# Shaping a minibinder for a thiamine-binding protein domain

The target is a thiamine-binding protein domain-containing protein. Its binding site combines a patch of beta strands, neighbouring loops and the start of a helix.

Target sequence: MKVMIDLCVIPLGVGVSVSDYVTACQRVLEDAGLEHQMHAYGTNIEGDWDEVMAAVKRCHEVVHEMGAPRISSSMRLGTRTDREQSMDDKIQSVTAKLAAD

The binder is a 94-residue helical miniprotein that initially meets this site with helices 1 and 3.

Starting binder: GPEAERVFAELERLYEEAERIFIELEDAYFAGDAENAAELARRQKEKMEELERVYDEGERIAREDPDAEYIDKLIGVRLLLHPAELLVALVEAQ

Here is the predicted structure of the unmutated complex.
């Protein structure tokens, strides 16, 4: 089942400079071959449910391995069955071309 | 300069305070400790307002004098503000 999510992973207890953790999460998504687009408050991700959720878990594992003792995350998740549509099918964006559909 | 150093030091201090409150608020929320969560939400909201004012000052400085360290700190603050606002709203709706 295809899923579309907006994910925000916030490392806590590591200070205000969190860009290394954000970069690590982006690499997890790239390595998983998932369509993703970073924005000011998180990352939009699209792909197979099981693959997307495994990557979300891996983001948390990596951020903890990097030394964050605590993570708070938020996720807005949607699915649909009325048509197939990806972030890529209406525009030729670099992010849309990285979709794993 | 000295103004930028002062503003970003204050930003970092306020971030650390806001983060501490957020951790306590999240703990109280998931524990179902409604009275403690309500008080922590009030404190969170007040601290966020203070942090936002200093954030706006820091953003102005970084637009005029871009620095990778300043921009990194602004990103970190922004990443906390949004989920903190949502958690406060969830608690206030209870």
């Amino acid at each position: 089942m295809k899923v579309m999510i907006d994910l925000c992973v916030i490392p806590l207890g590591v200070g205000v400079s969190v860009s290394d953790y954000v970069t690590a999460c982006q690499r997890v998504l790239e390595d998983a071959g998932l369509e993703h687009q970073m924005h000011a408050y998180g990352t939009n991700i699209e792909g197979d449910w099981d693959e997307v959720m495994a990557a979300v878990k891996r983001c948390h594992e990596v951020v903890h391995e990097m030394g964050a003792p605590r993570i708070s995350s938020s996720m807005r998740l949607g699915t649909r069955t009325d048509r197939e549509q990806s972030m890529d099918d209406k525009i030729q964006s670099v992010t849309a071309k990285l979709a794993a559909d | 300069g000295p103004e930028a150093e002062r503003v970003f030091a204050e930003l970092e201090r306020l971030y650390e305070e806001a983060e501490r409150i957020f951790i306590e608020l999240e703990d109280a929320y998931f524990a179902g400790d409604a009275e403690n969560a309500a008080e922590l939400a009030r404190r969170q909201k007040e601290k966020m307002e203070e942090l936002e004012r200093v954030y706006d000052e820091g953003e102005r400085i970084a637009r005029e004098d871009p620095d990778a360290e300043y921009i990194d700190k602004l990103i970190g603050v922004r990443l906390l503000l949004h989920p903190a606002e949502l958690l406060v709203a969830l608690v206030e709706a209870q």

All structures and effects described here come from computation, not from laboratory measurement. Each trial makes substitutions in the best design so far, called the reference, and is compared with it. Target residues are always labelled as such; all others belong to the binder.

## Trial 1: What does Q44V + P83M do?

Q44, on helix 2, has no stable contact with the target. P83, on helix 3, rests against target I10.

Result: Predicted binding is greatly improved, and this design becomes the reference. V44 stays out of the interface, while M83 reaches across target C8, I10, S72, S73 and S74. D72 also gains a hydrogen bond to the target V18 backbone, and R78 now touches target A40. Methionine probably covers the strands better, and removing proline may steady the helix, though neither substitution is tested alone.

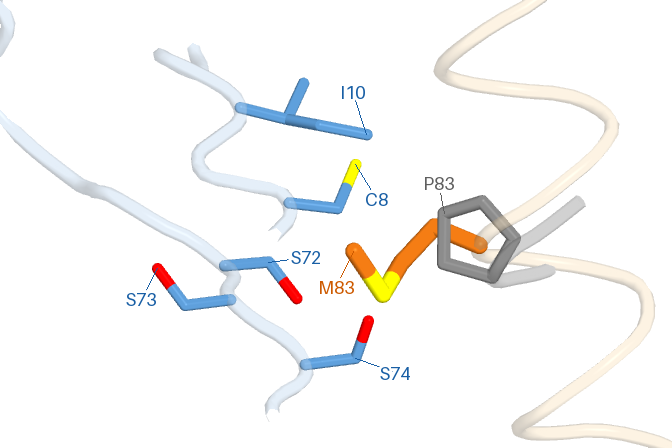
P83M, with the old side chain in gray, the new one in orange, and target C8, I10, S72, S73 and S74 in blue. Each close-up shows one of several predicted models, with close polar atoms joined by dashes; the description keeps to bonds found in a majority of the models.

## Trial 2: How does I23E + D72Y + G76L fare?

I23 lies against target L12 and R70. D72 hydrogen-bonds to target V18 and S19, and G76 grazes target V16 and V18.

Result: Predicted binding is sharply reduced. E23 keeps its neighbours and L76 packs more closely, but Y72 trades the hydrogen bonds for packing on target S19 and V22. Y15, F22 and R78 also lose some packing. The missing hydrogen bonds may outweigh anything the added bulk provides.

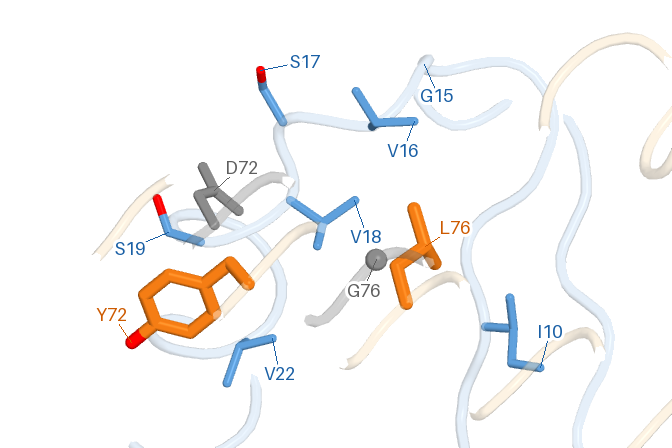
D72Y and G76L beside target V16, S17, V18, S19 and V22.

## Trial 3: What follows from D72M + R78V + H82M?

D72 bonds to the target backbone at V18 and S19, and R78 to the backbone of target A40. Both R78 and H82 lean on target Y41.

Result: There is a large reduction in predicted binding. M72 touches target S19, V78 and M82 touch target Y41, and M82 also reaches target C8, but the hydrogen bonds are gone. Aspartate suits the exposed backbone NH groups where a helix begins, so a nonpolar replacement at 72 plausibly contributes to the loss.

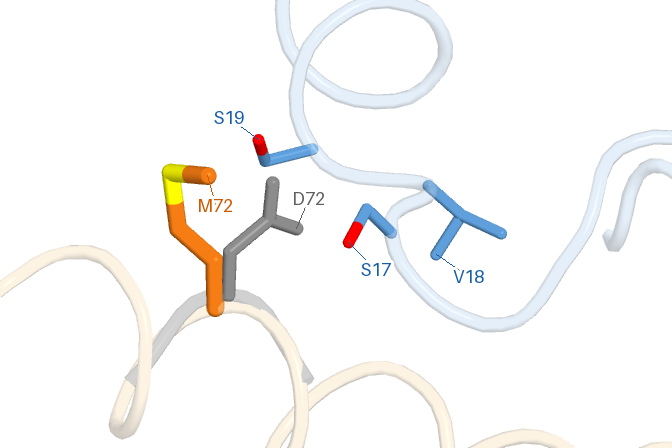
D72M next to target S17, V18 and S19.

## Trial 4: What happens with Y15I + F22H + R78K?

Y15 covers target G15 and V16, F22 meets target L12 and S72, and R78 engages target A40 and Y41.

Result: This combination greatly reduces predicted binding. I15 retains only target V16, and H22 exchanges its packing for a hydrogen bond to target S72. K78 keeps target Y41 but loses target A40, suggesting that positive charge alone cannot replace arginine's reach and bonding geometry. All three may share the cost.

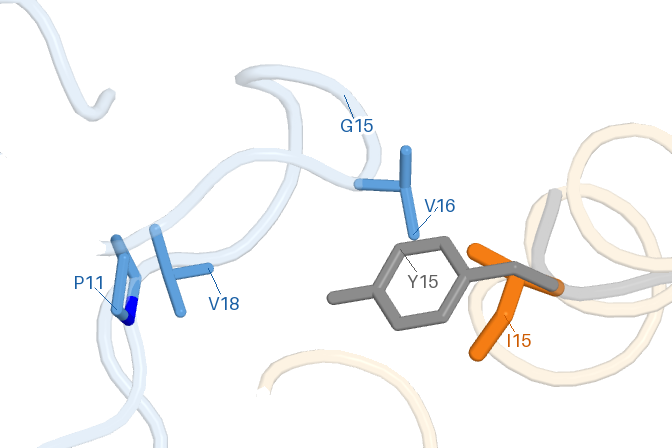
Y15I with target P11, G15, V16 and V18.

## Trial 5: Does Y15H + M83A make a difference?

Y15 sits on the target loop at G15 and V16, while M83 spans the target strands.

Result: Predicted binding is reduced. H15 loses target G15, and A83 only brushes target I10. Alanine is a good helix former, so this hints that M83 offers more than relief from proline, although the substitution at 15 clouds the comparison.

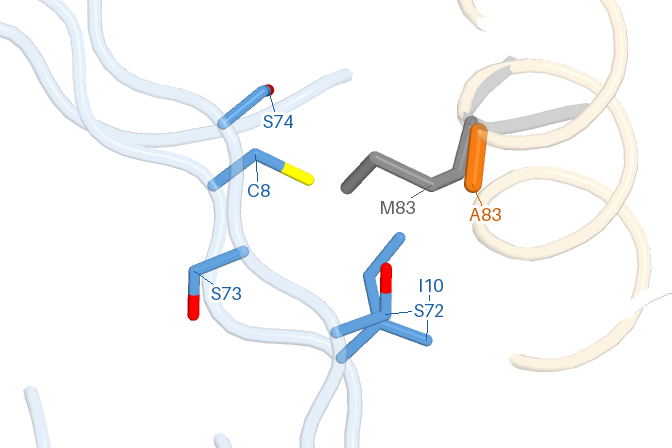
M83A facing target C8, I10, S72, S73 and S74.

## Trial 6: What is the effect of E26W + R78M?

E26 forms a salt bridge with target R70 and a hydrogen bond to target S72. R78 bonds to the target A40 backbone.

Result: The pair reduces predicted binding. W26 lies against target S72, and M78 against target A40 and Y41, but none of those polar interactions survives. Simply occupying these places appears to be insufficient.

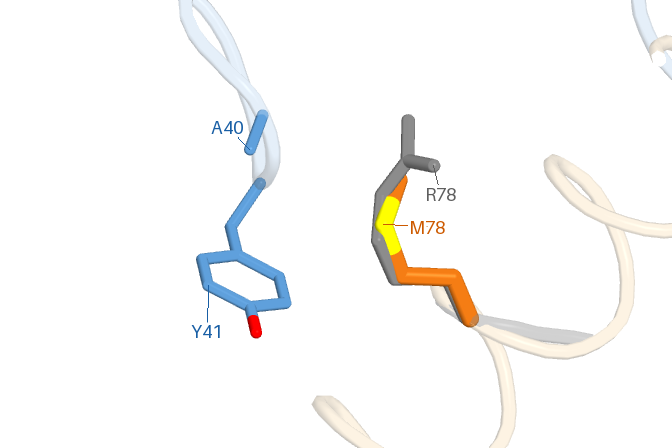
R78M alongside target A40 and Y41.

## Trial 7: Where does F22E + L86I lead?

F22 presses on target L12 and S72, while L86 skims target S74.

Result: It leads to reduced predicted binding. I86 is as peripheral as the leucine, E22 finds no lasting partner, and M83 loses target C8. The likeliest cause is replacing an aromatic ring with a charge beside a hydrophobic target residue.

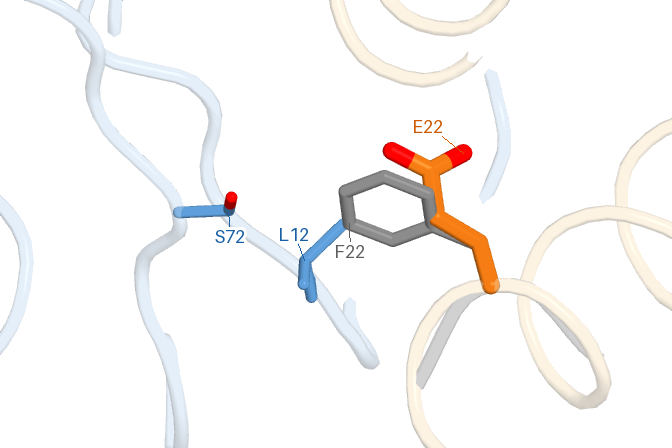
F22E near target L12 and S72.

## Trial 8: How does H82N + M83R compare?

H82 touches target Y41, and M83 contacts target C8, I10 and S72 through S74.

Result: Relative to the reference, predicted binding is reduced. N82 still meets target Y41. R83 keeps target I10 and hydrogen-bonds to target S72 but gives up the remaining packing, and R78 loses its hold on target A40. The new bond seems poor compensation for methionine's broad nonpolar coverage.

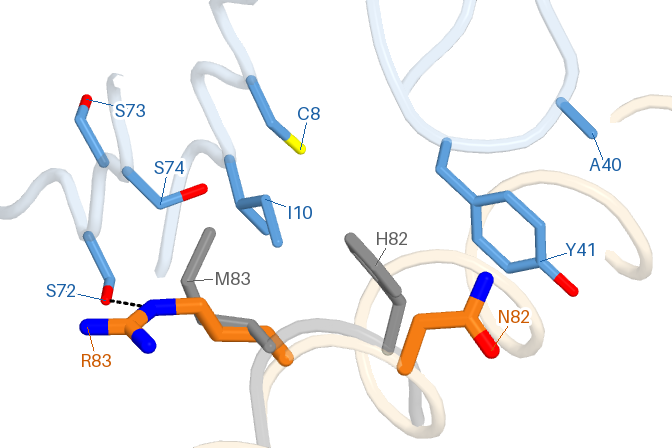
M83R and H82N with target C8, I10, A40, Y41 and S72 through S74.

## Trial 9: What comes of A34V + E59Q + I75L?

A34 and E59, on helix 2, have no consistent target partners. I75, on helix 3, only just reaches target V18.

Result: Predicted binding is improved, and all three substitutions pass into the new reference. L75 settles against target V18 and S19, while V34 and Q59 remain outside the interface. R78 loses its packing on target A40 but keeps the hydrogen bond. Leucine's different branching probably fits better here, though the other substitutions may help indirectly.

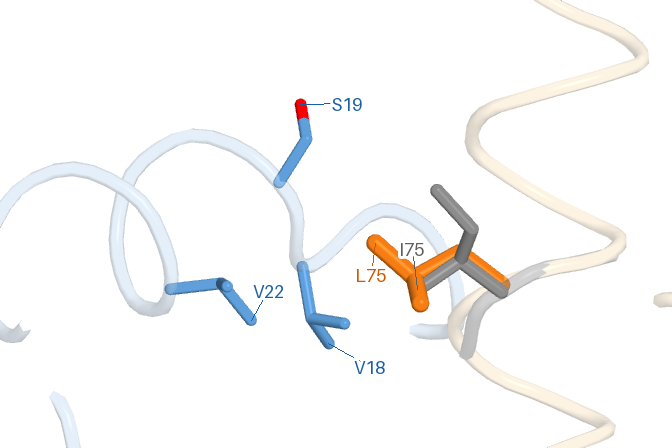
I75L beside target V18, S19 and V22.

## Trial 10: What does E49R + L86E do?

E49, on helix 2, makes no regular target contact, and L86 lightly touches target S74.

Result: Predicted binding is essentially unchanged, so the reference stays. R49 finds no partner, while E86 hydrogen-bonds to target S74. At the edge of an interface, such a bond may merely replace one with water.

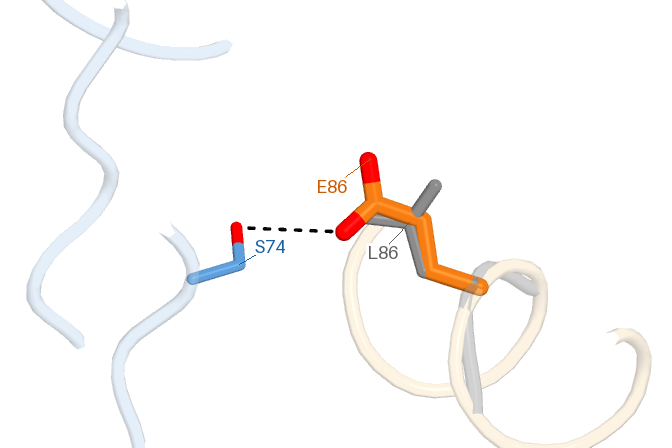
L86E next to target S74.

## Trial 11: How does I23R + D27P + L80D turn out?

I23 contacts target L12 and R70, D27 forms a salt bridge with that same arginine, and L80 grazes target I10.

Result: Predicted binding is severely reduced. The binder cannot be placed reliably, so its new contacts are unknown. Arginine might repel target R70, proline might distort helix 1, and aspartate might put a charge in nonpolar surroundings.

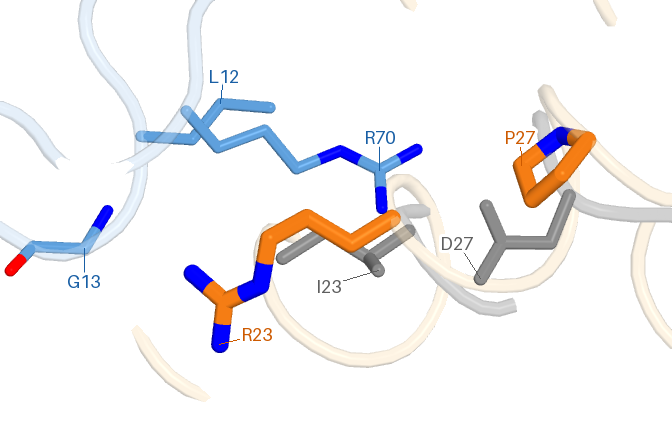
I23R and D27P, overlaid on the reference pose, with target L12, G13 and R70.

## Trial 12: Does N36R + E46A + M48L make a difference?

All three original residues sit on helix 2 without a persistent target contact.

Result: Predicted binding stays about the same, and the substitutions are not kept. The replacements also miss the target, which probably explains the lack of effect.

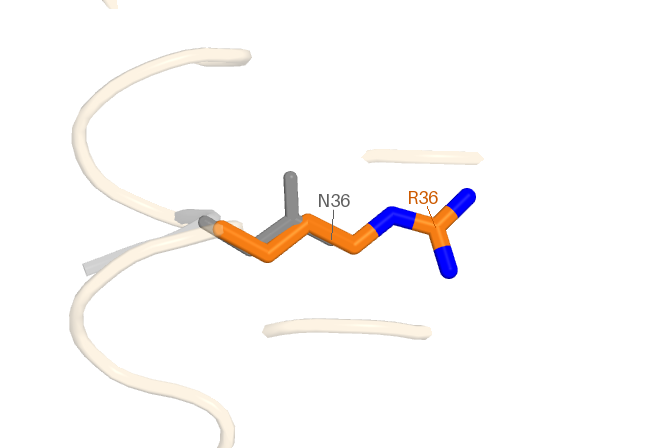
N36R, with no target residue near enough to show.

## Trial 13: What happens with I23Y + R78L?

I23 rests on target L12 and R70. R78 bonds to the target A40 backbone and lies against target Y41.

Result: Predicted binding is much reduced. Y23 and L78 retain their packing partners, but leucine's side chain cannot make the hydrogen bond. That loss is a plausible cause, though the contacts alone may not explain so large a drop.

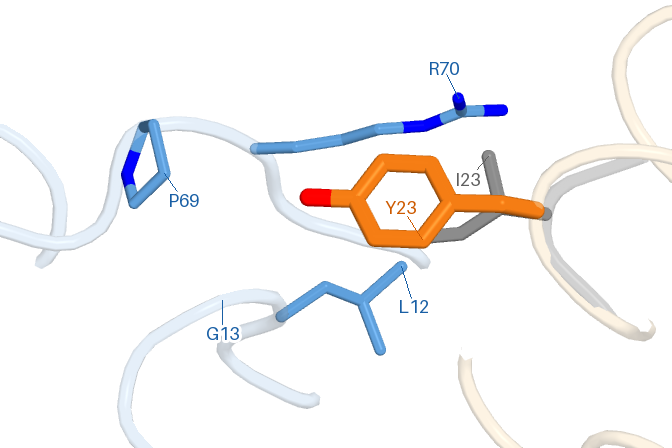
I23Y among target L12, G13, P69 and R70.

## Trial 14: What is the effect of E35A + A62V?

Neither E35 nor A62, both on helix 2, holds a stable contact with the target.

Result: The pair leaves predicted binding effectively unchanged, and the reference stands. A35 and V62 gain no contacts, so these positions seem to tolerate modest substitutions.

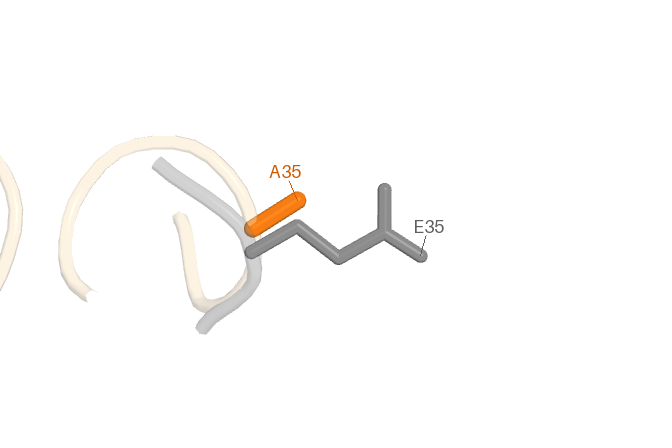
E35A, with no target residue within drawing distance.

## Trial 15: How does F22Y + I23F + D27Y fare?

F22 meets target L12 and S72, I23 meets target L12 and R70, and D27 pairs with the charge of target R70.

Result: Predicted binding is reduced. Y22 keeps its packing and adds a hydrogen bond to target S72, but F23 loses target L12 and Y27 drops out of contact. The lost salt bridge and hydrophobic contact probably outweigh the extra bond.

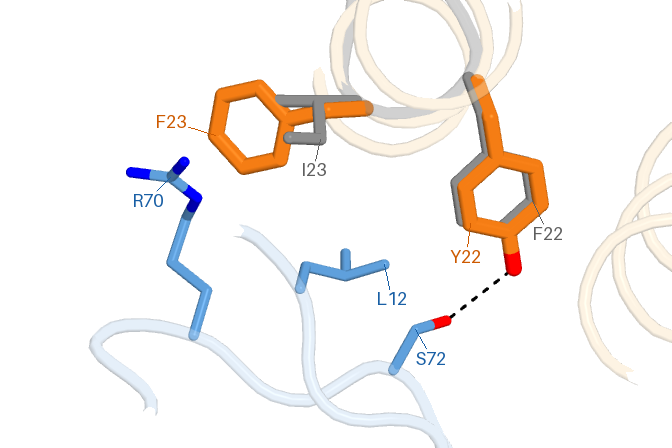
F22Y and I23F facing target L12, R70 and S72.

## Trial 16: What comes of E35A + E46A?

These two helix 2 glutamates have no lasting target partners.

Result: There is no appreciable change in predicted binding, and the reference is retained. Neither alanine engages the target, and these negative charges appear dispensable, in line with trials 12 and 14.

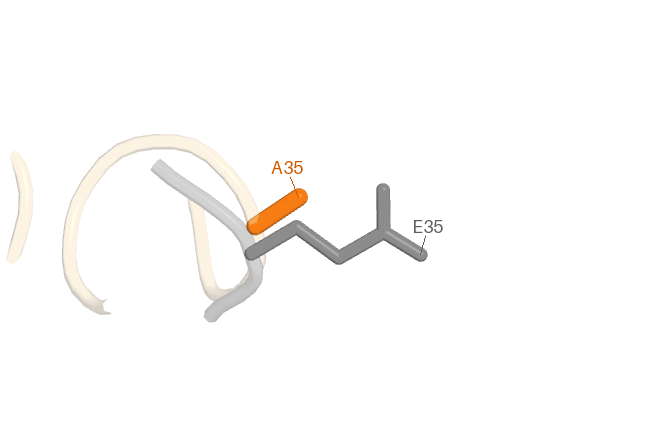
E35A on the binder, too far from the target for any of its residues to appear.

## Trial 17: Where does L75Q + L79F + L80F lead?

L75 lies against target V18 and S19, and L79 against target I10 and Y41. L80 brushes target I10.

Result: Together they reduce predicted binding. F79 adds contacts with target C8 and A40, F80 remains marginal, and Q75 only skims target V18, S19 and V22. Looser packing at 75 would fit trial 9, although the larger rings could also crowd their surroundings.

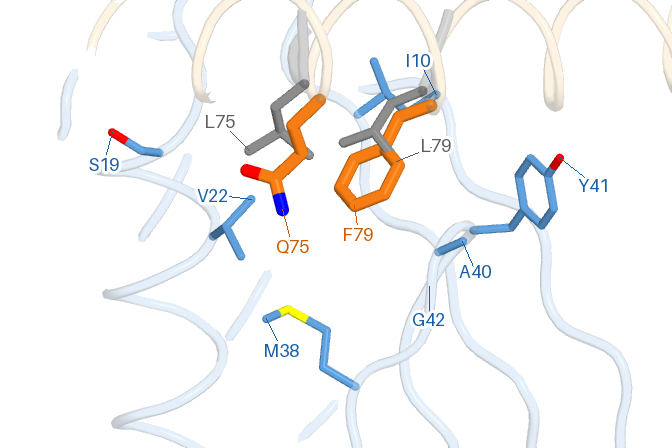
L79F and L75Q with target I10, S19, V22, A40 and Y41.

## Trial 18: How does E26D + K73I + R78L compare?

E26 interacts with target R70 and S72, K73 with target V16, and R78 with target A40 and Y41.

Result: Predicted binding is reduced. D26 keeps the salt bridge but loses the bond to target S72, presumably because it is shorter. I73 still touches target V16, while L78 lacks the bond to target A40. D72 and L75 also lose target V18, so the cost may be spread across several positions.

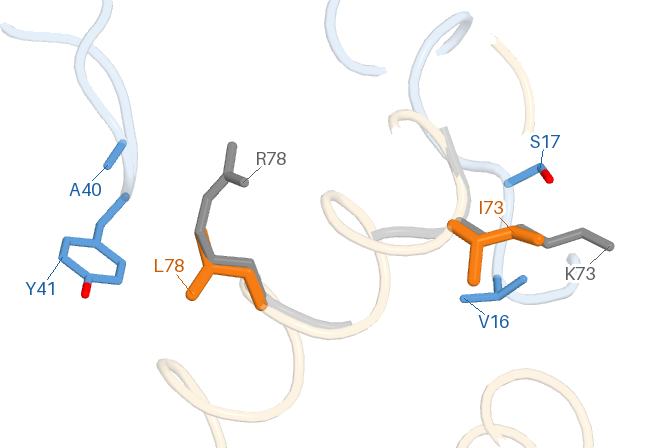
R78L and K73I with target V16, S17, A40 and Y41.

## The best design

The design from trial 9 is the best overall, carrying A34V + Q44V + E59Q + I75L + P83M. Its predicted binding is greatly improved over the start, and its interface is modelled with confidence.

Final binder: GPEAERVFAELERLYEEAERIFIELEDAYFAGDVENAAELARRVKEKMEELERVYDEGQRIAREDPDAEYIDKLLGVRLLLHMAELLVALVEAQ

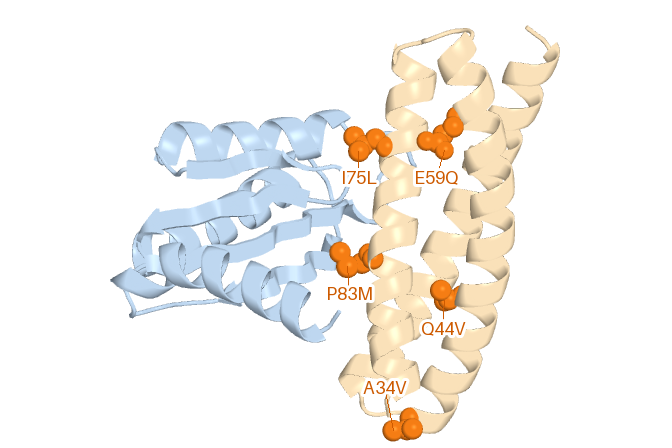
The final complex, with the target in pale blue, the binder in pale orange and side chains that differ from the start as orange spheres.

## What this target wants from a binder

Because substitutions come in groups, preferences at single positions are inferences.

On helix 3, the predictions favor well-fitted nonpolar side chains: methionine at 83 across the target strands, leucine at 75 against target V18 and S19, and leucine at 79 against target I10 and Y41. They also favor polar groups that bond to the target backbone, namely aspartate at 72 for target V18 and S19, and arginine at 78 for target A40. K73 and H82 add packing on target V16 and Y41, respectively.

On helix 1, they favor aromatic Y15 on the target loop, hydrophobic F22 and I23 around target L12, and acidic E26 and D27 beside target R70, with glutamate at 26 long enough to reach target S72 too. E12 and E19 also contact the target loop but are never varied.

The predictions argue against trading hydrogen bonds or salt bridges for bulk, placing charges at 22, 23 or 83, or shrinking the side chains at 15 and 83. Substitutions confined to helix 2 make little difference, so the favored designs are those that preserve the polar contacts of helices 1 and 3 and pack snugly between them.